The target is a nucleotide modification associated domain-containing protein from Amycolatopsis, or possibly one domain of it.

Target sequence: MTYPLYRTGTIAVVDGVSHAVSYAAGDNYVHFPQADGQRPTPHPRGELAGAVPVEMCERVFSVQVYASYRDHRVMVDTAFDNGTARVLEAEWDHEWATVNGFVQENSYEYYKNVDLRDLREYAERQNDLLFTRWRAARFARPVEGFPLHGGWPNGQAAVVTGRPRSGVLETEGGRVAEVSTRAEYLGSSCEVAGITLDGSVGIYYLGTDFERAEADGFRVDDALRWAKTVHVFDLARYHEMHRDLLFDQWRESRDSLAR

Starting minibinder: MIKMSARRIPKKVLDYLRKLLPQLGINDILDFFDALPPQAKTVEMDIYIDEDGYLVVDFKANYIDDNGEKRSMTLTLYYKKE

Backbone model:
């Protein structure tokens, strides 16, 4: 039996309900599954089918599942009905992959079938496919010398609602997760703390190369974190990490039965 | 033309592109891969100089969506030769 909440692909949320969809970032329409032989007809209260204006969607995101296997980051490519998963080595460490029984299946990728109960820190990476459209609609690109202010959750400046999200959240479909919002800045992973109306963004460096962090302009704050204020247009790969708390419960219930 | 998995851009390809392109271009490429639908299995990349002297970096993913319709996602980056 597989983990029932495993998913990948593109998801749209409409009125609090998640749907598997097709969407190319920047398009004006999200493509919902449709009944065979009928052209799509949007209805105010009917089933969503066919091409739906992107503005009707609260969120549109792609999902990639990650976990830790033997203290090493893997991506969960497929979950099988027998409680196993095909995982992809995700740190580009081919020597580790070979030593740990992964098999090379193309020039770049090493895979292994593992028991889902051997996974820890099971998380959805939810890439925000509306972020680029959202920031382009609300902010001008900065000019050289533009002062940046705020972008922190406790800041006094007005903040934009709906982004970023963080904390333990109950999300669509009854999911419960510890959520953090992340992006890349100058090639490094960062937590996004807040976005203000002037486009200023507070970020925290998540890496371990503190000489690089200092060289990239991060400074240690009062909470002993490496912090910087940047602009919303400096961010790449804006996404939410959803550490799945129901997976932990599911795994522990299976470990108890296996005794 | 280089054909690669849509799962994620291979490290060697990304390392090469980081040497060739400005950071904003790399950001666009990373966002492109993050947006690929699961039906897109491969990405084709081309790098060339066009007739006007621009360096062109082109990404394309062709796939069939859940409704059986052919779809394409593309990203094209242009850099003026100095």
């Amino acid at each position: 039996m597989t983990y029932p909440l495993y998913r990948t692909g593109t998801i749209a949320v409409v009125d609090g309900v998640s749907h598997a969809v097709s969407y190319a970032a920047g398009d004006n329409y999200v493509h919902f599954p449709q009944a065979d032989g009928q052209r799509p007809t949007p209805h105010p209260r009917g089933e969503l089918a066919g091409a739906v204006p992107v503005e009707m969607c609260e969120r549109v995101f792609s999902v990639q599942v990650y976990a830790s296997y033997r203290d090493h980051r893997v991506m969960v490519d497929t979950a099988f009905d027998n409680g196993t998963a095909r995982v992809l080595e995700a740190e580009w460490d081919h020597e580790w992959a070979t030593v740990n029984g992964f098999v090379q299946e193309n020039s770049y990728e090493y895979y292994k079938n593992v028991d889902l109960r051997d996974l820890r820190e099971y998380a959805e990476r939810q890439n925000d496919l509306l972020f680029t459209r959202w920031r382009a609609a609300r902010f001008a690109r900065p000019v050289e010398g533009f002062p940046l202010h705020g972008g922190w959750p406790n800041g006094q400046a007005a903040v934009v609602t709906g982004r970023p999200r963080s904390g333990v959240l109950e999300t669509e479909g009854g999911r419960v997760a510890e959520v953090s919002t992340r992006a890349e800045y100058l090639g490094s992973s960062c937590e996004v703390a807040g976005i203000t109306l002037d486009g200023s963004v507070g970020i925290y460096y998540l890496g371990t190369d503190f000489e690089r962090a200092e060289a990239d302009g991060f400074r240690v704050d009062d909470a002993l974190r490496w912090a910087k204020t940047v602009h919303v247009f400096d961010l790449a790969r804006y996404h939410e990490m959803h550490r799945d708390l129901l997976f932990d419960q599911w795994r522990e219930s299976r470990d108890s039965l296996a005794r | 033309m280089i054909k690669m998995s849509a799962r994620r851009i291979p490290k060697k390809v990304l390392d090469y592109l980081r040497k060739l392109l400005p950071q904003l271009g790399i950001n666009d490429i990373l966002d492109f891969f993050d947006a690929l639908p699961p039906q897109a299995k491969t990405v084709e990349m081309d790098i060339y100089i066009d007739e006007d002297g621009y360096l062109v970096v082109d990404f394309k993913a062709n796939y069939i969506d859940d409704n059986g319709e052919k779809r394409s996602m593309t990203l094209t980056l242009y850099y003026k030769k100095e």

All structures and effects on binding here are computed predictions, not measurements.

The first design makes the edit Pro38Gln, at a binder loop residue that rests against target Gly9. It is predicted to be advantageous and becomes the parent, the basis for further edits. Gln38 packs against target Thr8 and Gly9 and hydrogen-bonds to the Gly9 backbone, so the gain probably comes from an amide that proline lacks.

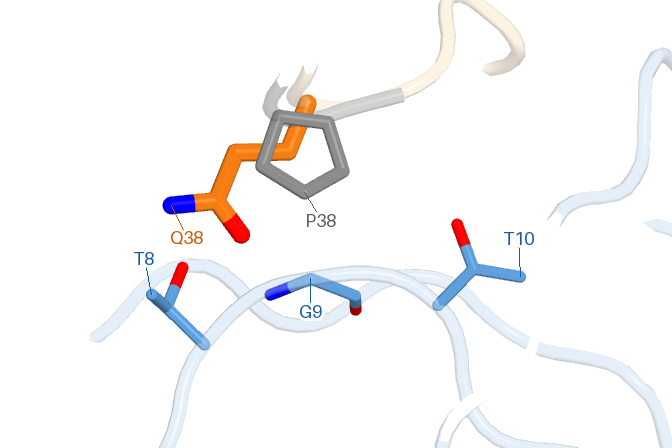
Pro38Gln beside target Thr8, Gly9 and Thr10, with the old side chain gray, the new one orange and target residues blue. These views use one predicted model apiece and draw its polar contacts as dashes; the text goes by what most predictions agree on, which may be fewer bonds.

Asp31Val replaces a residue in the binder's second helix that hydrogen-bonds to the backbone of target Arg237. The edit is predicted to be severely damaging, and no reliable binding mode emerges. Valine's side chain cannot hydrogen-bond and suits helices poorly, either of which may contribute.

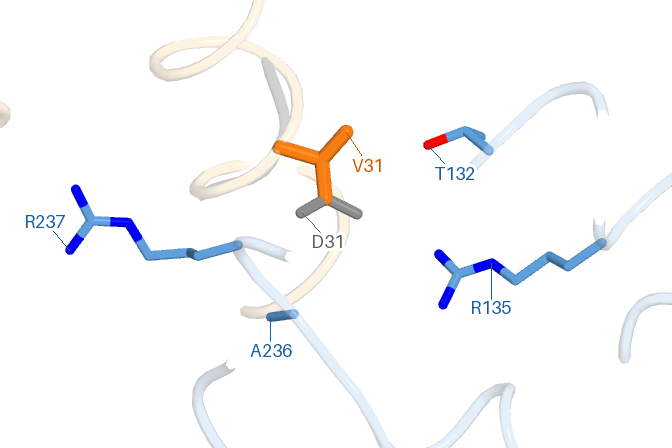
Asp31Val overlaid on the parent's pose, near target Thr132, Arg135, Ala236 and Arg237.

On the same helix, Asp34Thr alters a residue that forms salt bridges with target Arg125 and Arg237, packs against Asn127 and Arg237, and bonds to Ser62 through its own backbone. This too is predicted to be very damaging, leaving the binder's placement uncertain. The two arginines likely need a negative charge, which threonine cannot supply.

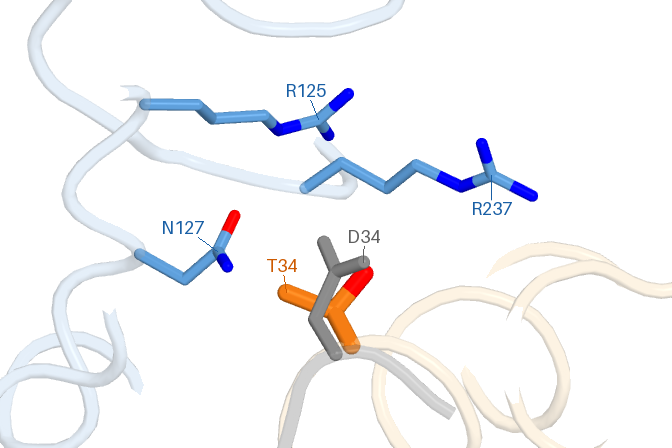
Asp34Thr with target Arg125, Asn127 and Arg237.

The next design combines Ser5Arg, Pro22Asp, Asp34Met and Gln39Ser. Ser5, in the first strand, hydrogen-bonds to target Glu109, and Asp34 pairs with the arginines. In the binder's loops, Pro22 has no stable contact and Gln39 grazes target Ser22. The set is predicted to be highly damaging, with no dependable complex. Losing the Asp34 charge again could be enough, though the other edits may add to the harm.

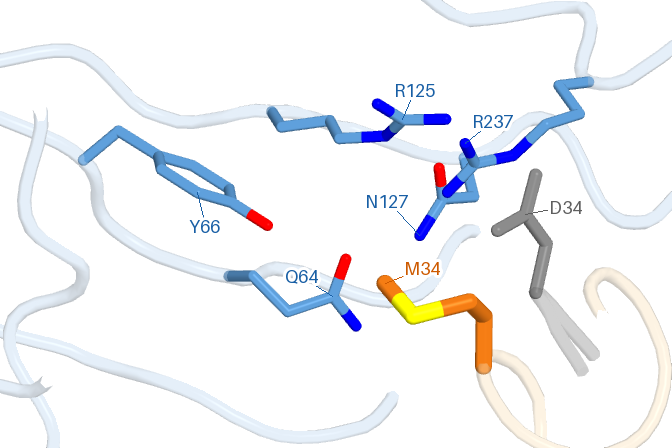
Asp34Met overlaid on the parent's pose, among target Gln64, Tyr66, Arg125, Asn127 and Arg237.

Pro22Val comes with three edits in the second helix: Leu24Phe, Leu30Met and Ala35Gly. Leu30 lies against target Ala236 and Arg237, while Leu24 brushes target Arg141 and Ala35 brushes target Tyr23, Ala25 and Leu129. Together they are predicted to be severely damaging, and the binder has no clear position. Altered packing at position 30 or a helix loosened by glycine could be responsible, but neither is isolated.

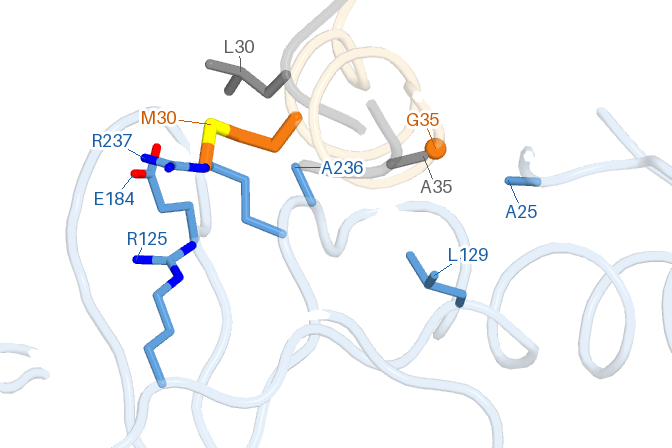
Leu30Met and Ala35Gly overlaid on the parent's pose, with target Ala25, Arg125, Leu129, Glu184, Ala236 and Arg237.

Arg71Leu changes a residue in the fourth strand that only skims target His31. The prediction is that it is very damaging, with no trustworthy docking. So faint a contact does not explain the loss.

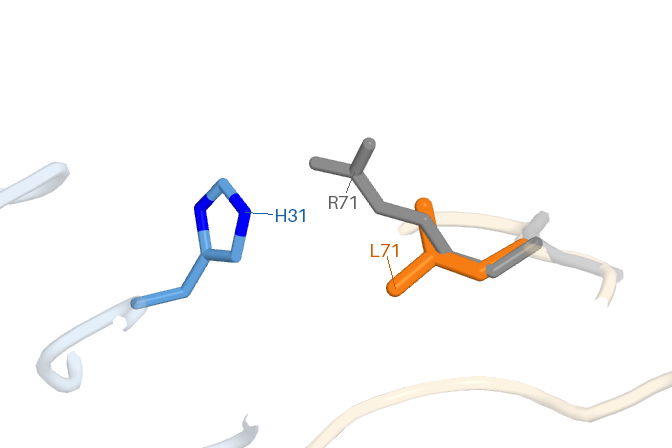
Arg71Leu overlaid on the parent's pose, beside target His31.

Leu30Gly removes the side chain lying against target Ala236 and Arg237. It is predicted to be highly damaging, and the binding mode becomes uncertain. Glycine probably both gives up that packing and weakens the helix carrying Asp31 and Asp34.

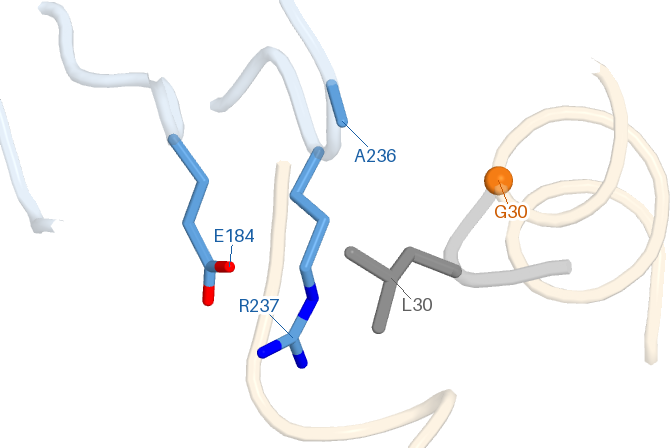
Leu30Gly overlaid on the parent's pose, near target Glu184, Ala236 and Arg237.

Another design joins Arg18Tyr, in the first helix, with the loop edits Pro22Ile, Gln39Tyr and Asn67Asp. Pro22 has no regular partner, and the others touch the target lightly: Arg18 at Glu184 and Gly187, Gln39 at Ser22, and Asn67 at Gln34. The combination is predicted to be severely damaging, yielding no reliable complex. These marginal contacts point to no cause. Every design replacing Pro22 has fared badly, but each carries other edits.

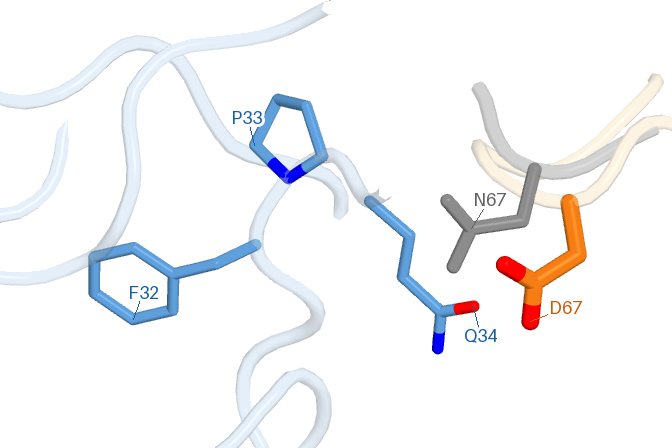
Asn67Asp overlaid on the parent's pose, with target Phe32, Pro33 and Gln34.

Arg8Tyr edits a loop residue that hydrogen-bonds to the backbones of target Glu89 and Ala90 and packs against Ala90 and Trp92. It is predicted to be damaging, though less so than the preceding edits. Tyr8 keeps only the Trp92 contact. Arginine's long reach and multiple hydrogen-bond donors appear to suit this target loop better than a ring does.

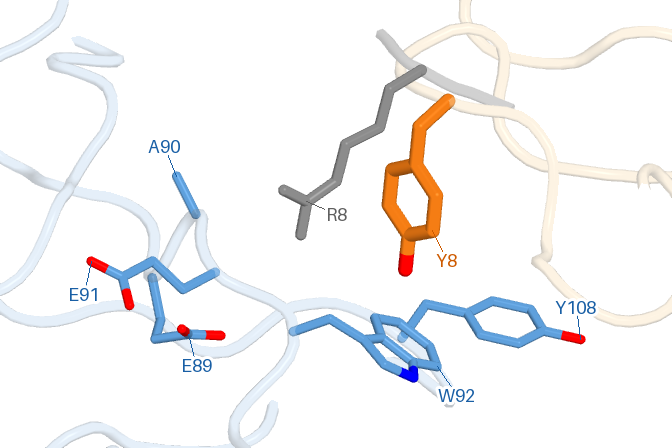
Arg8Tyr with target Glu89, Ala90, Glu91, Trp92 and Tyr108.

Next door, Ile9Phe enlarges a residue that has only slight contact with target Trp92. This is predicted to be very damaging, with no well-defined placement. The old contact explains little, but a ring may distort the loop that presents binder Arg8.

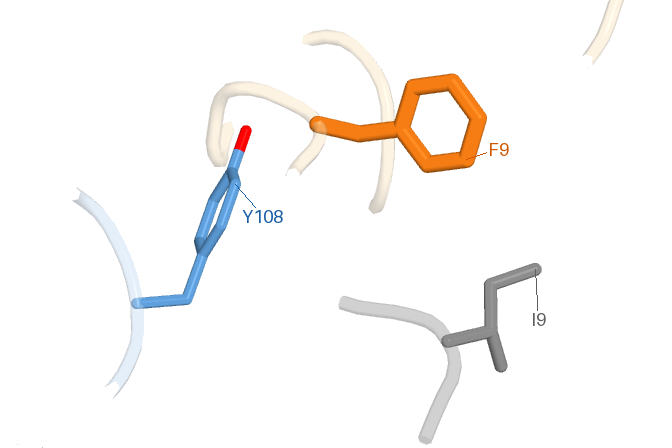
Ile9Phe overlaid on the parent's pose, beside target Tyr108.

Ile9Tyr puts a hydroxyl-bearing ring at the same spot by target Trp92. It is likewise predicted to be highly damaging, again without a dependable complex. The shared result suggests that aromatic bulk fits poorly here, regardless of polarity.

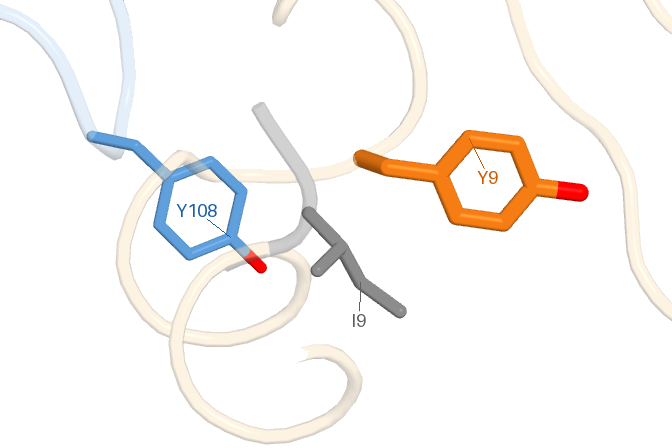
Ile9Tyr overlaid on the parent's pose, beside target Tyr108.

Leu24Asp places a negative charge where the second helix brushes target Arg141. The edit is predicted to be advantageous, and this design becomes the parent. Asp24 makes no lasting target contact, so no salt bridge accounts for the gain. Aspartate may simply suit a position near the start of a helix.

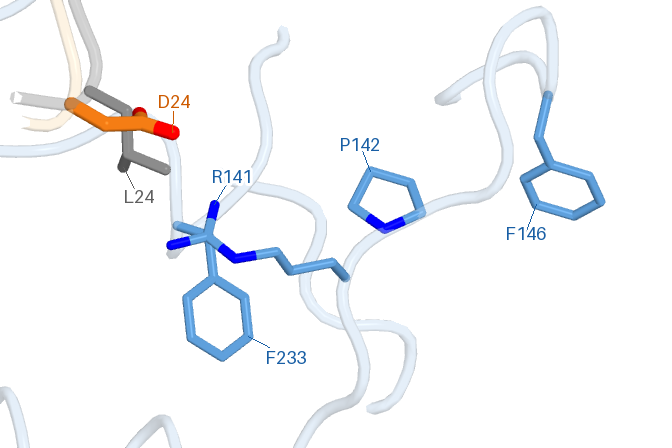
Leu24Asp with target Arg141, Pro142, Phe146 and Phe233.

Asp66Asn neutralizes a loop residue that has no stable target contact. It is predicted to be tolerated, with essentially no change, and the parent stays. Asn66 hydrogen-bonds to target Ser22, and binder Asn67 now packs against target Gln34, but these added contacts seem to contribute little.

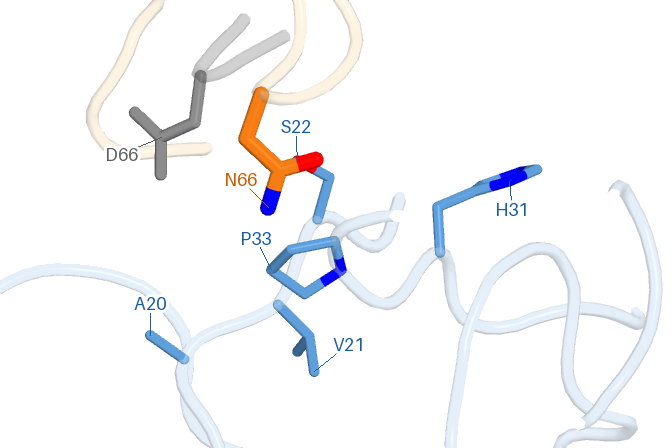
Asp66Asn with target Ala20, Val21, Ser22, His31 and Pro33.

Asp66Asn returns alongside Lys12Glu, Tyr16Glu and Met73Gln. Lys12 and Tyr16, in the first helix, make no consistent target contact, while Met73, in the fourth strand, rests on target Ala24. The group is predicted to be advantageous, and all four edits enter the parent. Glu12 grazes target Tyr108, Glu16 remains free of the target, Asn66 skims target Val21, Ser22 and Pro33, and Gln73 keeps the Ala24 contact. Since Asp66Asn alone was neutral, the other edits probably matter, perhaps by making the surface more polar and acidic, but none can be singled out.

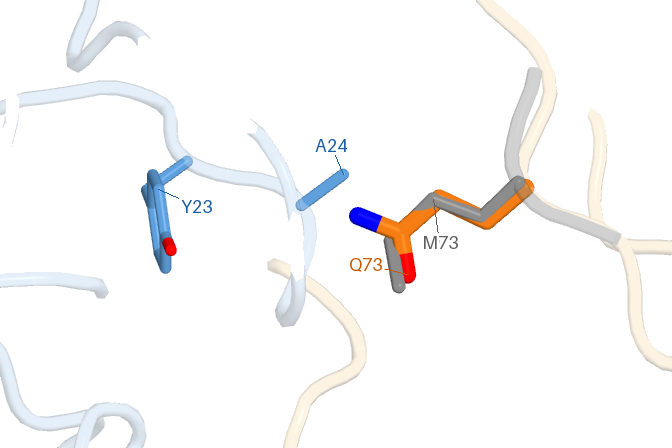
Met73Gln beside target Tyr23 and Ala24.

Ile9Leu, Glu12Asp, Leu30Met and Asp31Lys are then made together. Ile9 and Glu12 lightly touch target Trp92 and Tyr108, respectively. Leu30 packs against target Arg237, and Asp31 bonds to its backbone. The design is predicted to be severely damaging to binding, with no reliable placement. A positive charge beside that arginine is a plausible cause, consistent with Asp31Val, although the edits cannot be separated.

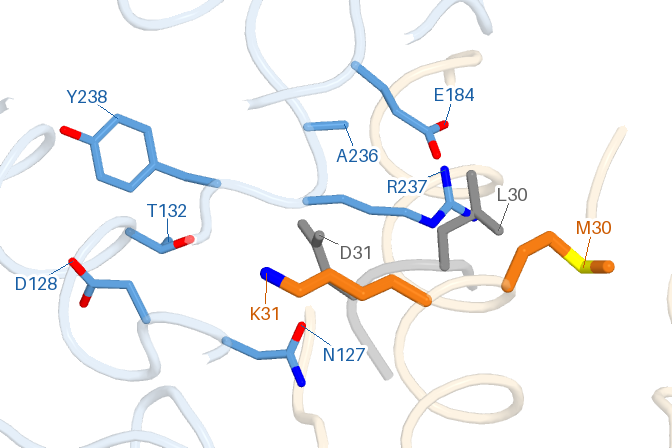
Asp31Lys and Leu30Met with target Asn127, Asp128, Thr132, Glu184, Ala236, Arg237 and Tyr238.

Gly25Asn adds a side chain in the second helix, where glycine has no stable target contact. It is predicted to be advantageous and is kept. Asn25 also stays clear of the target, so contacts do not explain the gain; replacing a flexible glycine may steady the helix.

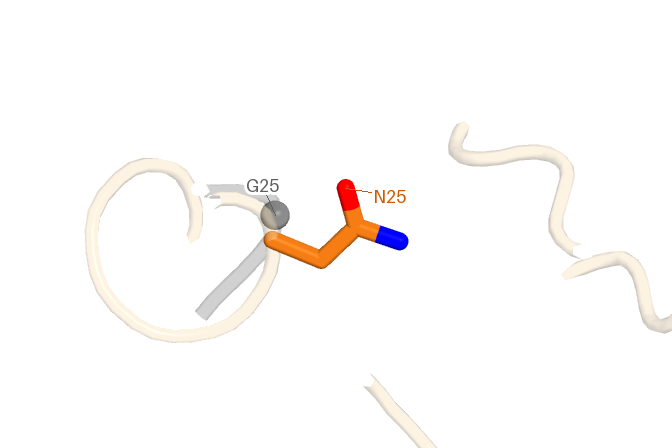
Gly25Asn, with no target residue close enough to be drawn.

That design is the best overall, carrying Lys12Glu, Tyr16Glu, Leu24Asp, Gly25Asn, Pro38Gln, Asp66Asn and Met73Gln. It is predicted to bind far better than the starting design, with a confidently modelled interface.

Final minibinder: MIKMSARRIPKEVLDELRKLLPQDNINDILDFFDALPQQAKTVEMDIYIDEDGYLVVDFKANYIDNNGEKRSQTLTLYYKKE

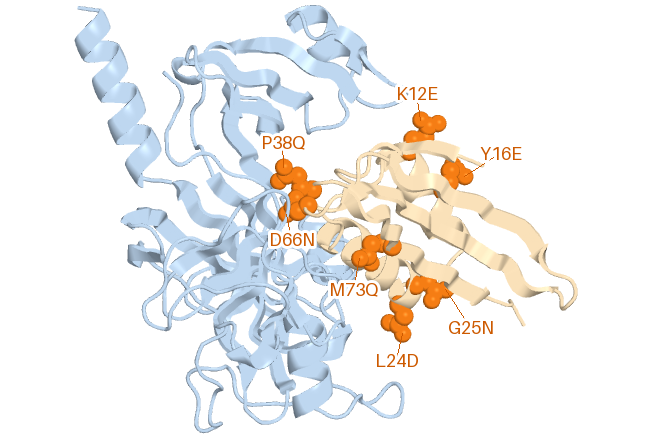
The final complex, with the target pale blue, the binder pale orange and the side chains that differ from the start as orange spheres.

For this target, the predictions favor a second helix that presents an acidic side chain at position 34 to target Arg125 and Arg237, an aspartate at 31 for the Arg237 backbone, and a leucine at 30 to pack against that arginine. Just beyond it, they favor glutamine at 38, which in the final model hydrogen-bonds to target Thr8 and the Gly9 backbone.

Near the binder's N-terminus, they favor arginine at 8 for the target's Glu89 and Ala90 backbones and Trp92. The final model also has binder Ser5 bonding to target Glu109, binder Arg7 pairing with target Asp77 despite the nearby positive charge of Arg86, and binder residues 10 to 13 covering target Trp92 and Tyr108, though no single edit tests these contacts.

At the edges, the predictions favor polar residues at binder positions 24 and 25. They argue against removing the acids at 31 and 34, putting glycine at 30, introducing aromatic rings at 8 or 9, or replacing Arg71 with leucine, even though positions 9 and 71 make little contact with the target.